The target is a DUF3298 and DUF4163 domain-containing protein from Winogradskyella.

Target sequence: MQFETTSLDKDFEADISITYDSTLGKDELSKTINTNIEKAILQNVSSNENAEHLKDVANAFNKEYLDFKTQFEEAAEPKWELHIETEKTYQSEDVITIAISTYEFKGGAHGNDAISFLNLNAKTGQTFEFKDSIKDIEAFKSVAKAHFIKSLEAEYKNGKMEDFFFGKQFQLAENIGYTEDGIVLLYNIYEIASYDRGYTEFVIPFAELDGVLILN

Starting nanobody, numbered sequentially along the chain: QVQLVESGGGLVQAGGSLRLSCAASGFTSISTTMGWYRQAPGKEREFVAAITWSGGSTYYADSVKGRFTISRDNAKNTVYLQMNSLKPEDTAVYYCAVNKYRFNFDDEEYAYWGQGTQVTVSS

Structure prediction before any mutation:
Amino acid sequence: MQFETTSLDKDFEADISITYDSTLGKDELSKTINTNIEKAILQNVSSNENAEHLKDVANAFNKEYLDFKTQFEEAAEPKWELHIETEKTYQSEDVITIAISTYEFKGGAHGNDAISFLNLNAKTGQTFEFKDSIKDIEAFKSVAKAHFIKSLEAEYKNGKMEDFFFGKQFQLAENIGYTEDGIVLLYNIYEIASYDRGYTEFVIPFAELDGVLILN
Amino acid sequence: QVQLVESGGGLVQAGGSLRLSCAASGFTSISTTMGWYRQAPGKEREFVAAITWSGGSTYYADSVKGRFTISRDNAKNTVYLQMNSLKPEDTAVYYCAVNKYRFNFDDEEYAYWGQGTQVTVSS
């Protein structure tokens, strides 16, 4: 199954770019996959609208910026930004994973930067929650905790579990998906630590998950 | 340990082209952005270009727009800077960097820096 990239980035006053993956096929499986990709992207953008299309999100963001700029010309610098992009991080006969990245800046000290994973059944095109692909949850949690600790040594020298989770015990990331190297766990900014820590991300090799996952 | 290794620098005539490469090892990260900075003798280090992990977003300093192109090969964990129409003012040490935040390119709080590669453009 082949994928292509579509871009929306023209004719805006705000700095807007939306670049996303879709499959080239015209069959029902391909249509289902493409519908679920766009739906997942729309669910990840900050909006009160029930937008049906990504162009509507871009147009609404641009209009809000123009209205703001008209009223508060000096405060309209730097420009507002909306950046949305996807990447296919995994494809097998059973699973497709799409990483969805969003950035929204409407002034202030920094923007809102977030990543999520869309996990699709490659045979049906339906979304599934990663937790439903786990056969042995306690084994998965144990391996993930070990890799979390290992990632602290590699990135934060002298980093310790107690510096994360706001004084609570280890928790799985809310965002888990497939990559060619294994299962990625990704903690968003603020999820387990302050902004200064940024993202926390690590990969568990598939070889360490034998008998732990239903699909891969 | 994360390592960034730049290559492709050298001496070139004005109007010429060079392609810089930055190979990353010791991590793979969906959550990062890679970029290029440069420092000419006696000047502050300045932003040149950045690219997100997916390659969907690219950013350029005004001084290089239209002449330089940043690209990425995720299979090789490598970022490229194609530099065309080079000018003597482009003479600098070029540094590869990984941004701790995906979209904060002008902040020099990068987690990891390369050693740099010299680019010299003769008139």

All structures and effects are computed rather than measured, with each effect resting on a structure prediction model's score for the interface.

The first design makes the edit Ser31Asp in CDR1. Ser31 rests against target Tyr199 and hydrogen-bonds to target Glu201 through both backbone and side chain. The design scores far below the start. The model finds no reliable placement for it, but a likely cause is that a hydroxyl able to donate to Glu201 has become a carboxylate that repels it.

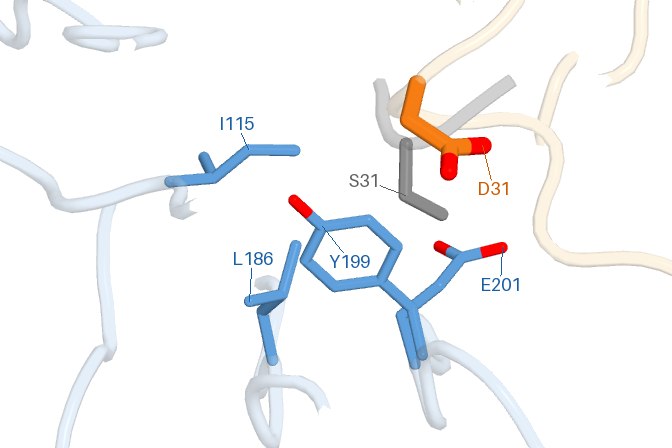
Ser31Asp near target Tyr199 and Glu201, with the old side chain in gray, the new one in orange and target residues in blue. These views use one predicted model apiece and draw its polar contacts as dashes; the text goes by what most predictions agree on, which may be fewer bonds.

Ser54Lys changes a CDR2 residue that only grazes target Glu87. The edit is predicted to be neutral and is not kept. The lysine lies against Glu87 without forming a salt bridge, so simply placing a positive charge near an acid seems insufficient.

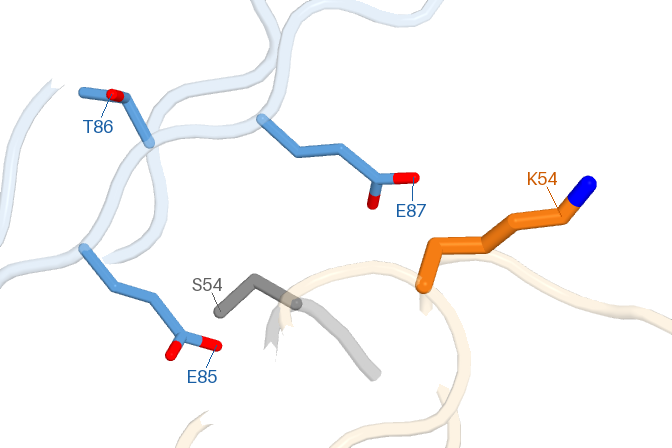
Ser54Lys beside target Glu85, Thr86 and Glu87.

Gly56Phe, also in CDR2, replaces a glycine in marginal contact with target Glu85. The predicted effect is strongly negative. No dependable pose emerges, leaving the cause uncertain: the ring may not fit against the target strand, or the loop may need a backbone shape that glycine adopts most easily.

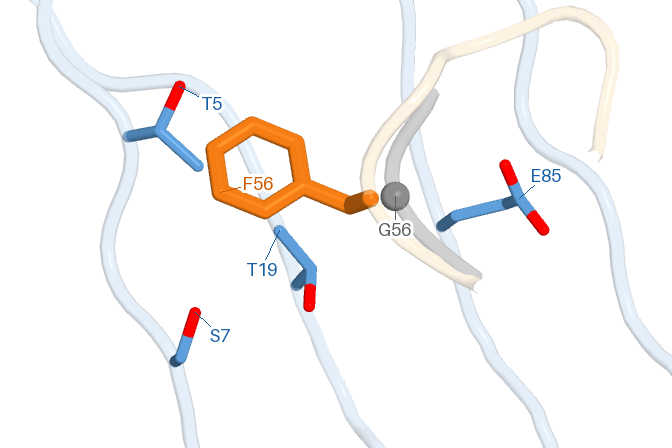
Gly56Phe laid onto the earlier pose, with target Thr5, Ser7, Thr19 and Glu85.

Arg102Leu + Phe103Ile alters two neighbors in CDR3. Arg102 forms a salt bridge with target Glu85 and contacts target Ser101 and Ile115, while Phe103 lies against target His83 and Tyr103. This design is far inferior by the score and cannot be placed with confidence. Aliphatic side chains supply neither the charge nor the flat ring, and either loss could be responsible.

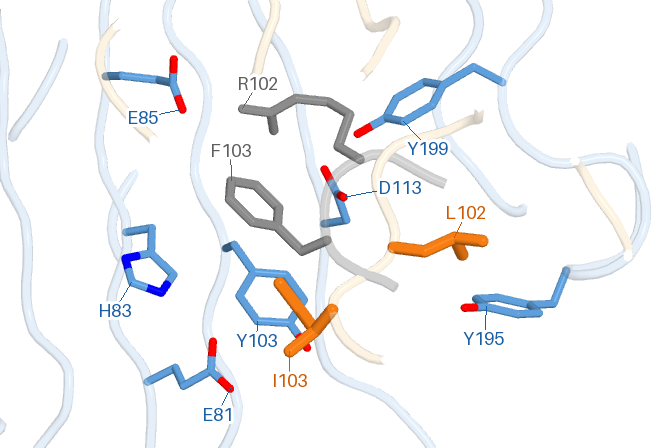
Arg102Leu + Phe103Ile laid onto the earlier pose, near target His83, Glu85, Tyr103 and Asp113.

Tyr59Arg changes a CDR2 residue with no consistent target contact. The design scores above the start and becomes the running best. Arg59 forms a salt bridge with target Glu81 and a hydrogen bond to target His83. The backbone of binder Gly56 now bonds to target Glu85, while at target Glu201 a contact from binder Thr28 replaces a hydrogen bond from binder Ser29. The gain could come from adding arginine or from removing tyrosine, since one substitution does both.

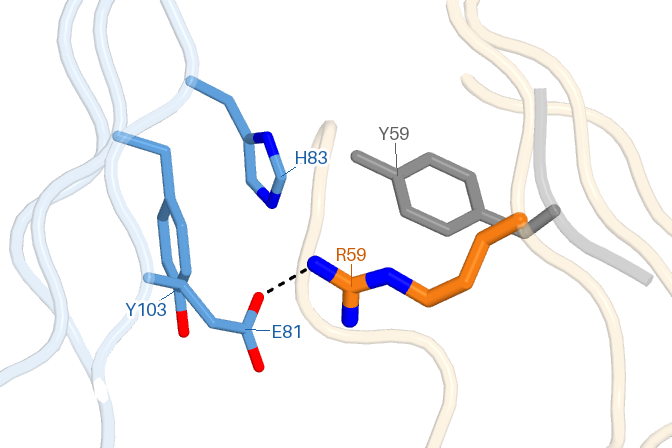
Tyr59Arg with target Glu81, His83 and Tyr103.

Ser57Pro replaces a CDR2 serine that hydrogen-bonds to target Glu85. The edit is predicted to be deleterious. Proline still touches Glu85 but cannot donate a hydrogen bond, and the binder also loses the Gly56 backbone bond and the Arg59 salt bridge. The missing hydroxyl and a more constrained backbone probably both disturb the loop's fit.

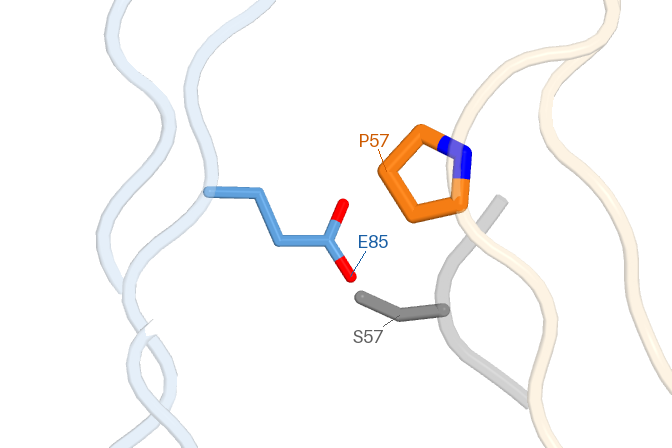
Ser57Pro next to target Glu85.

Phe103Gly acts on the CDR3 residue whose ring meets target His83 and Tyr103 and whose backbone, in the running best, bonds to target Asp113. The design scores far below the running best. Glycine merely brushes Asp113, the pose shifts, and binder Ile30 and Ser57 lose contacts with target Ile115 and Glu85, respectively. The ring appears to help seat the whole nanobody, though glycine's flexibility may add to the cost.

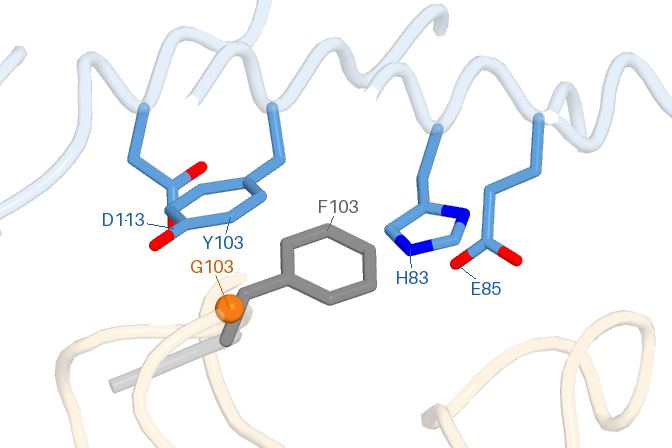
Phe103Gly with target His83, Glu85, Tyr103 and Asp113.

Phe103Asn puts a small amide in place of that same ring against target His83 and Tyr103. The predicted effect is negative, though less so than with glycine. Asparagine retains the Tyr103 contact and the backbone bond to target Asp113, but no longer packs against His83. The order of phenylalanine, asparagine and glycine suggests that this site rewards a side chain broad enough to meet both target rings.

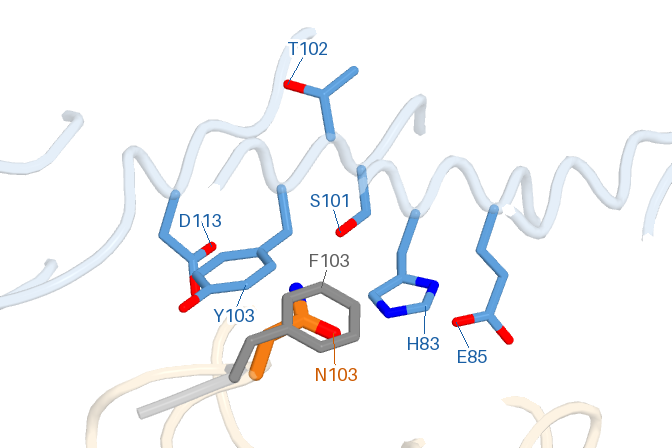
Phe103Asn with target His83, Ser101, Tyr103 and Asp113.

Trp53Lys + Ser54Thr changes two CDR2 residues. Trp53 has no stable partner on the target, and Ser54 at this stage hydrogen-bonds to target Glu87. The design is superior by the score, and both edits join Arg59 in the running best. Lys53 makes a salt bridge with Glu87, while Thr54 rests against that residue and hydrogen-bonds to target Glu85. Farther off, binder Lys100 gains contact with target Glu155. A cation and a hydroxyl plausibly suit two acids on the same face of a strand, but neither edit can be credited alone.

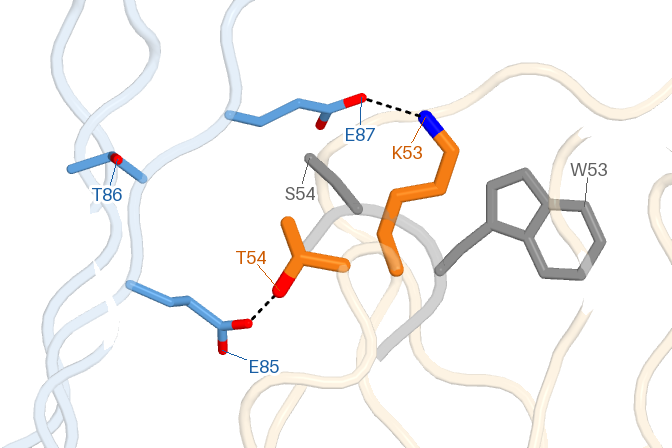
Trp53Lys + Ser54Thr along target Glu85, Thr86 and Glu87.

Arg59Tyr restores the original residue where arginine now pairs with target Glu81. The edit is predicted to be strongly deleterious. Tyrosine only skims target His83, and in CDR3, Lys100 loses target Glu155 and Arg102 loses a bond to the backbone of target Thr102. Such distant changes suggest that tyrosine affects how the nanobody sits, beyond removing one charge pair.

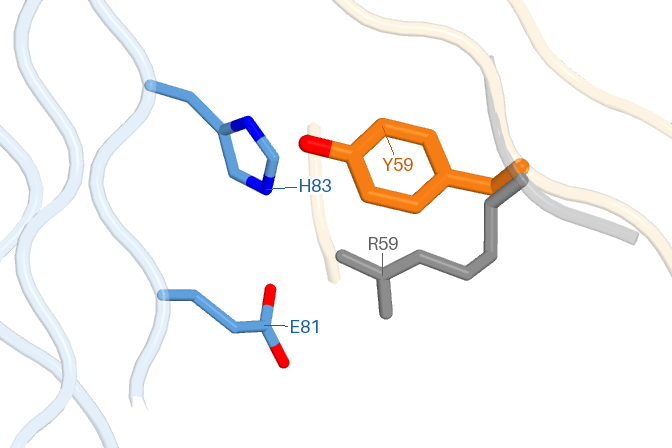
Arg59Tyr beside target Glu81 and His83.

Thr33Leu + Arg59Tyr combines the same replacement of the arginine at target Glu81 with an edit to a CDR1 threonine that makes no regular contact. The result is far below the running best. Leu33 finds no partner either, while Tyr59 hydrogen-bonds to target Glu85 in a shifted pose. Binder Thr52 moves from Glu85 to target Glu87, and binder Lys53 trades Glu87 for target Asp181. Tyrosine alone already causes a large drop, so the leucine's contribution is unclear.

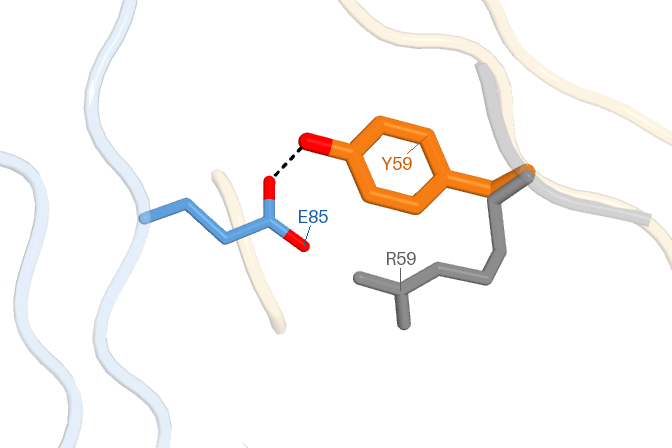
Arg59Tyr near target Glu85, with the old binder laid onto the new pose.

Tyr110Val changes a CDR3 residue in faint contact with target Tyr156. The predicted effect is positive, and Val110 is carried forward in the running best. Valine itself has no consistent contact, but binder Lys100, Ala111 and Tyr112 now gather against Tyr156, with Lys100 giving up its salt bridge to target Glu155. The smaller side chain may let its neighbors close around the target ring.

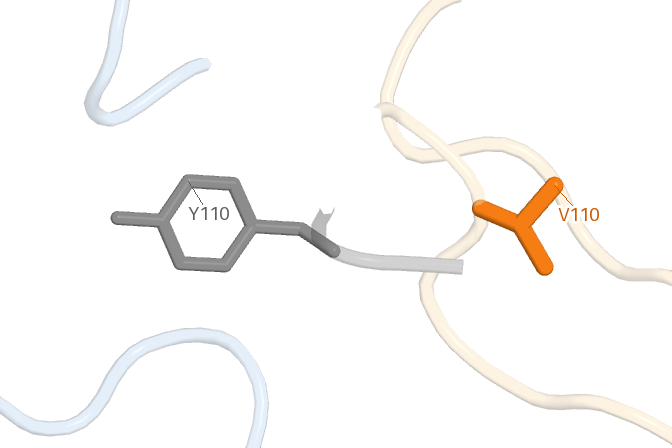
Tyr110Val with the old binder laid onto the new pose and no target residue near enough to draw.

Arg59Tyr is now made in the Val110 background, where arginine still bridges to target Glu81. By the score, the design is far inferior. Tyrosine makes only glancing contact with target His83 and Glu85. Binder Lys53 loses its salt bridge to target Glu87, which instead engages binder Arg72 and the Gly55 backbone. These new bonds apparently do not make up for the disturbed CDR2 arrangement.

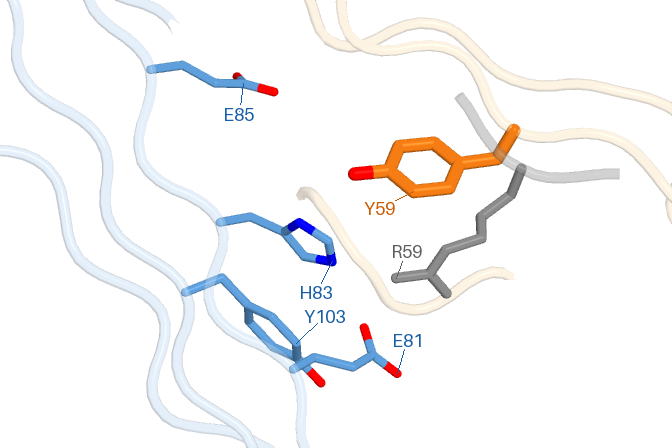
Arg59Tyr with target Glu81, His83, Glu85 and Tyr103.

Asp106Glu lengthens an acidic CDR3 side chain that has no lasting contact with the target. The design scores about level with the running best and is not adopted. Glutamate likewise finds no partner, as might be expected for a conservative edit outside the contact surface.

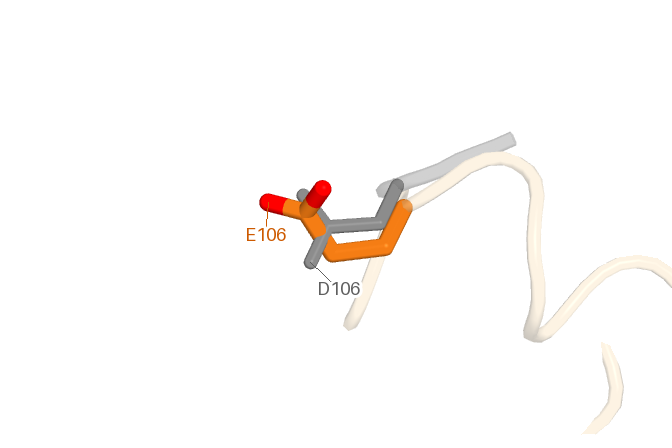
Asp106Glu, with no target residue close enough to be shown.

Ser31Asp is next applied to the running best, where the serine still touches target Tyr199 and bonds to target Glu201. The predicted effect is large and negative. This time there is a pose to inspect: aspartate keeps the Tyr199 contact but loses the hydrogen bonds and puts its negative charge close to Glu201. That supports repulsion as the explanation in both backgrounds.

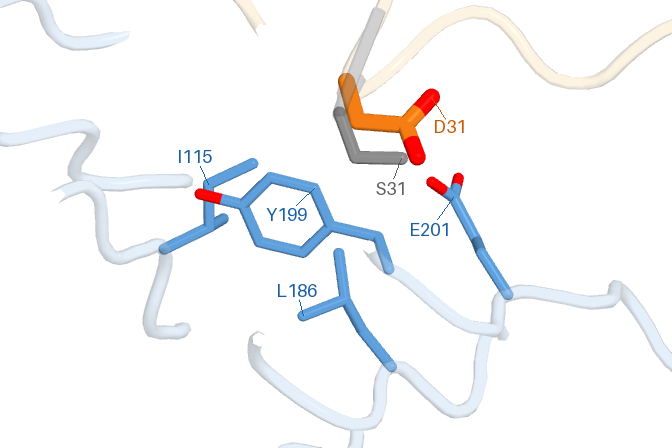
Ser31Asp among target Ile115, Leu186, Tyr199 and Glu201.

Arg59Asn replaces the arginine paired with target Glu81 by a short, uncharged amide. The edit is predicted to be neutral, and Arg59 stays. Asparagine has no steady partner on the target, yet losing the salt bridge costs essentially nothing. The earlier gain from Tyr59Arg therefore probably owes more to removing tyrosine than to adding a charge pair. A contact that is visible in a model need not be one that matters.

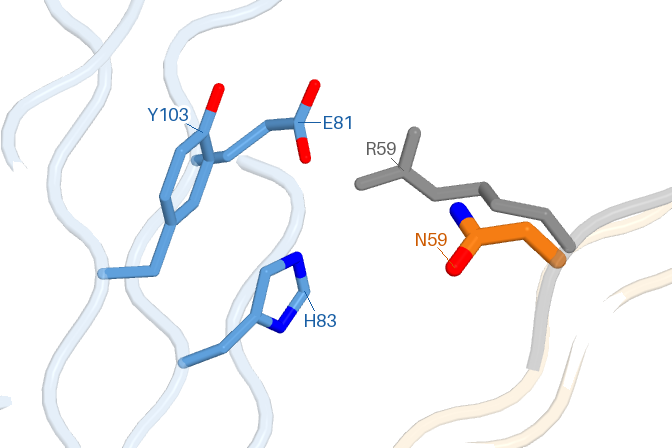
Arg59Asn with target Glu81, His83 and Tyr103.

Arg59Tyr + Asn104Gln changes both the partner of target Glu81 and a CDR3 asparagine that lightly touches target Tyr195. The design scores far below the running best. Gln104 gains a hydrogen bond to Tyr195 and Tyr59 gains one to target Glu85, but binder Lys53 again loses its bridge to target Glu87, and binder Ile30 leaves target Ile115. The pattern resembles Arg59Tyr alone, making tyrosine the likely cause and leaving the effect of glutamine unresolved.

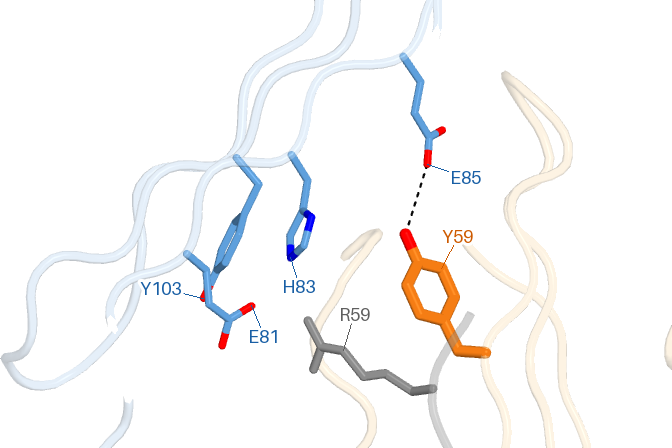
Arg59Tyr near target Glu81, His83, Glu85 and Tyr103.

The best design overall carries Trp53Lys + Ser54Thr + Tyr59Arg + Tyr110Val. It scores far above the start, and its interface is predicted with confidence.

Final sequence: QVQLVESGGGLVQAGGSLRLSCAASGFTSISTTMGWYRQAPGKEREFVAAITKTGGSTRYADSVKGRFTISRDNAKNTVYLQMNSLKPEDTAVYYCAVNKYRFNFDDEEVAYWGQGTQVTVSS

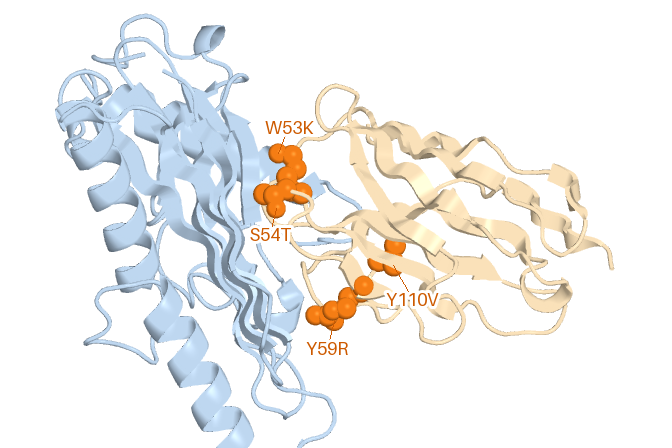
The final complex, with the target in pale blue, the binder in pale orange and side chains that differ from the start as orange spheres.

The predictions favor a binder that meets this target's acidic strands with hydrogen-bond donors and well-placed positive charges. In CDR1, Ser29, Ser31 and the Ile30 backbone bond to target Glu201, while the Ile30 side chain covers target Ala99, Ile115 and Phe117. In CDR2, the small hydroxyl residues Thr52, Thr54 and Ser57 bond to target Glu85, and Lys53 pairs with target Glu87. Binder position 59 accepts either arginine or asparagine, so its salt bridge appears optional.

In CDR3, the predictions favor a broad ring at position 103 against target His83 and Tyr103. They also prefer valine to tyrosine at position 110, with nearby binder residues packing around target Tyr156. Binder Tyr101 lies against target Ile189, Tyr195 and Gly198, and binder Arg102 pairs with target Asp113, although no single edit tests either one.

The changes to avoid, by these predictions, are a negative charge at binder position 31, tyrosine at 59, phenylalanine in place of Gly56, proline in place of Ser57, and a small side chain in place of Phe103.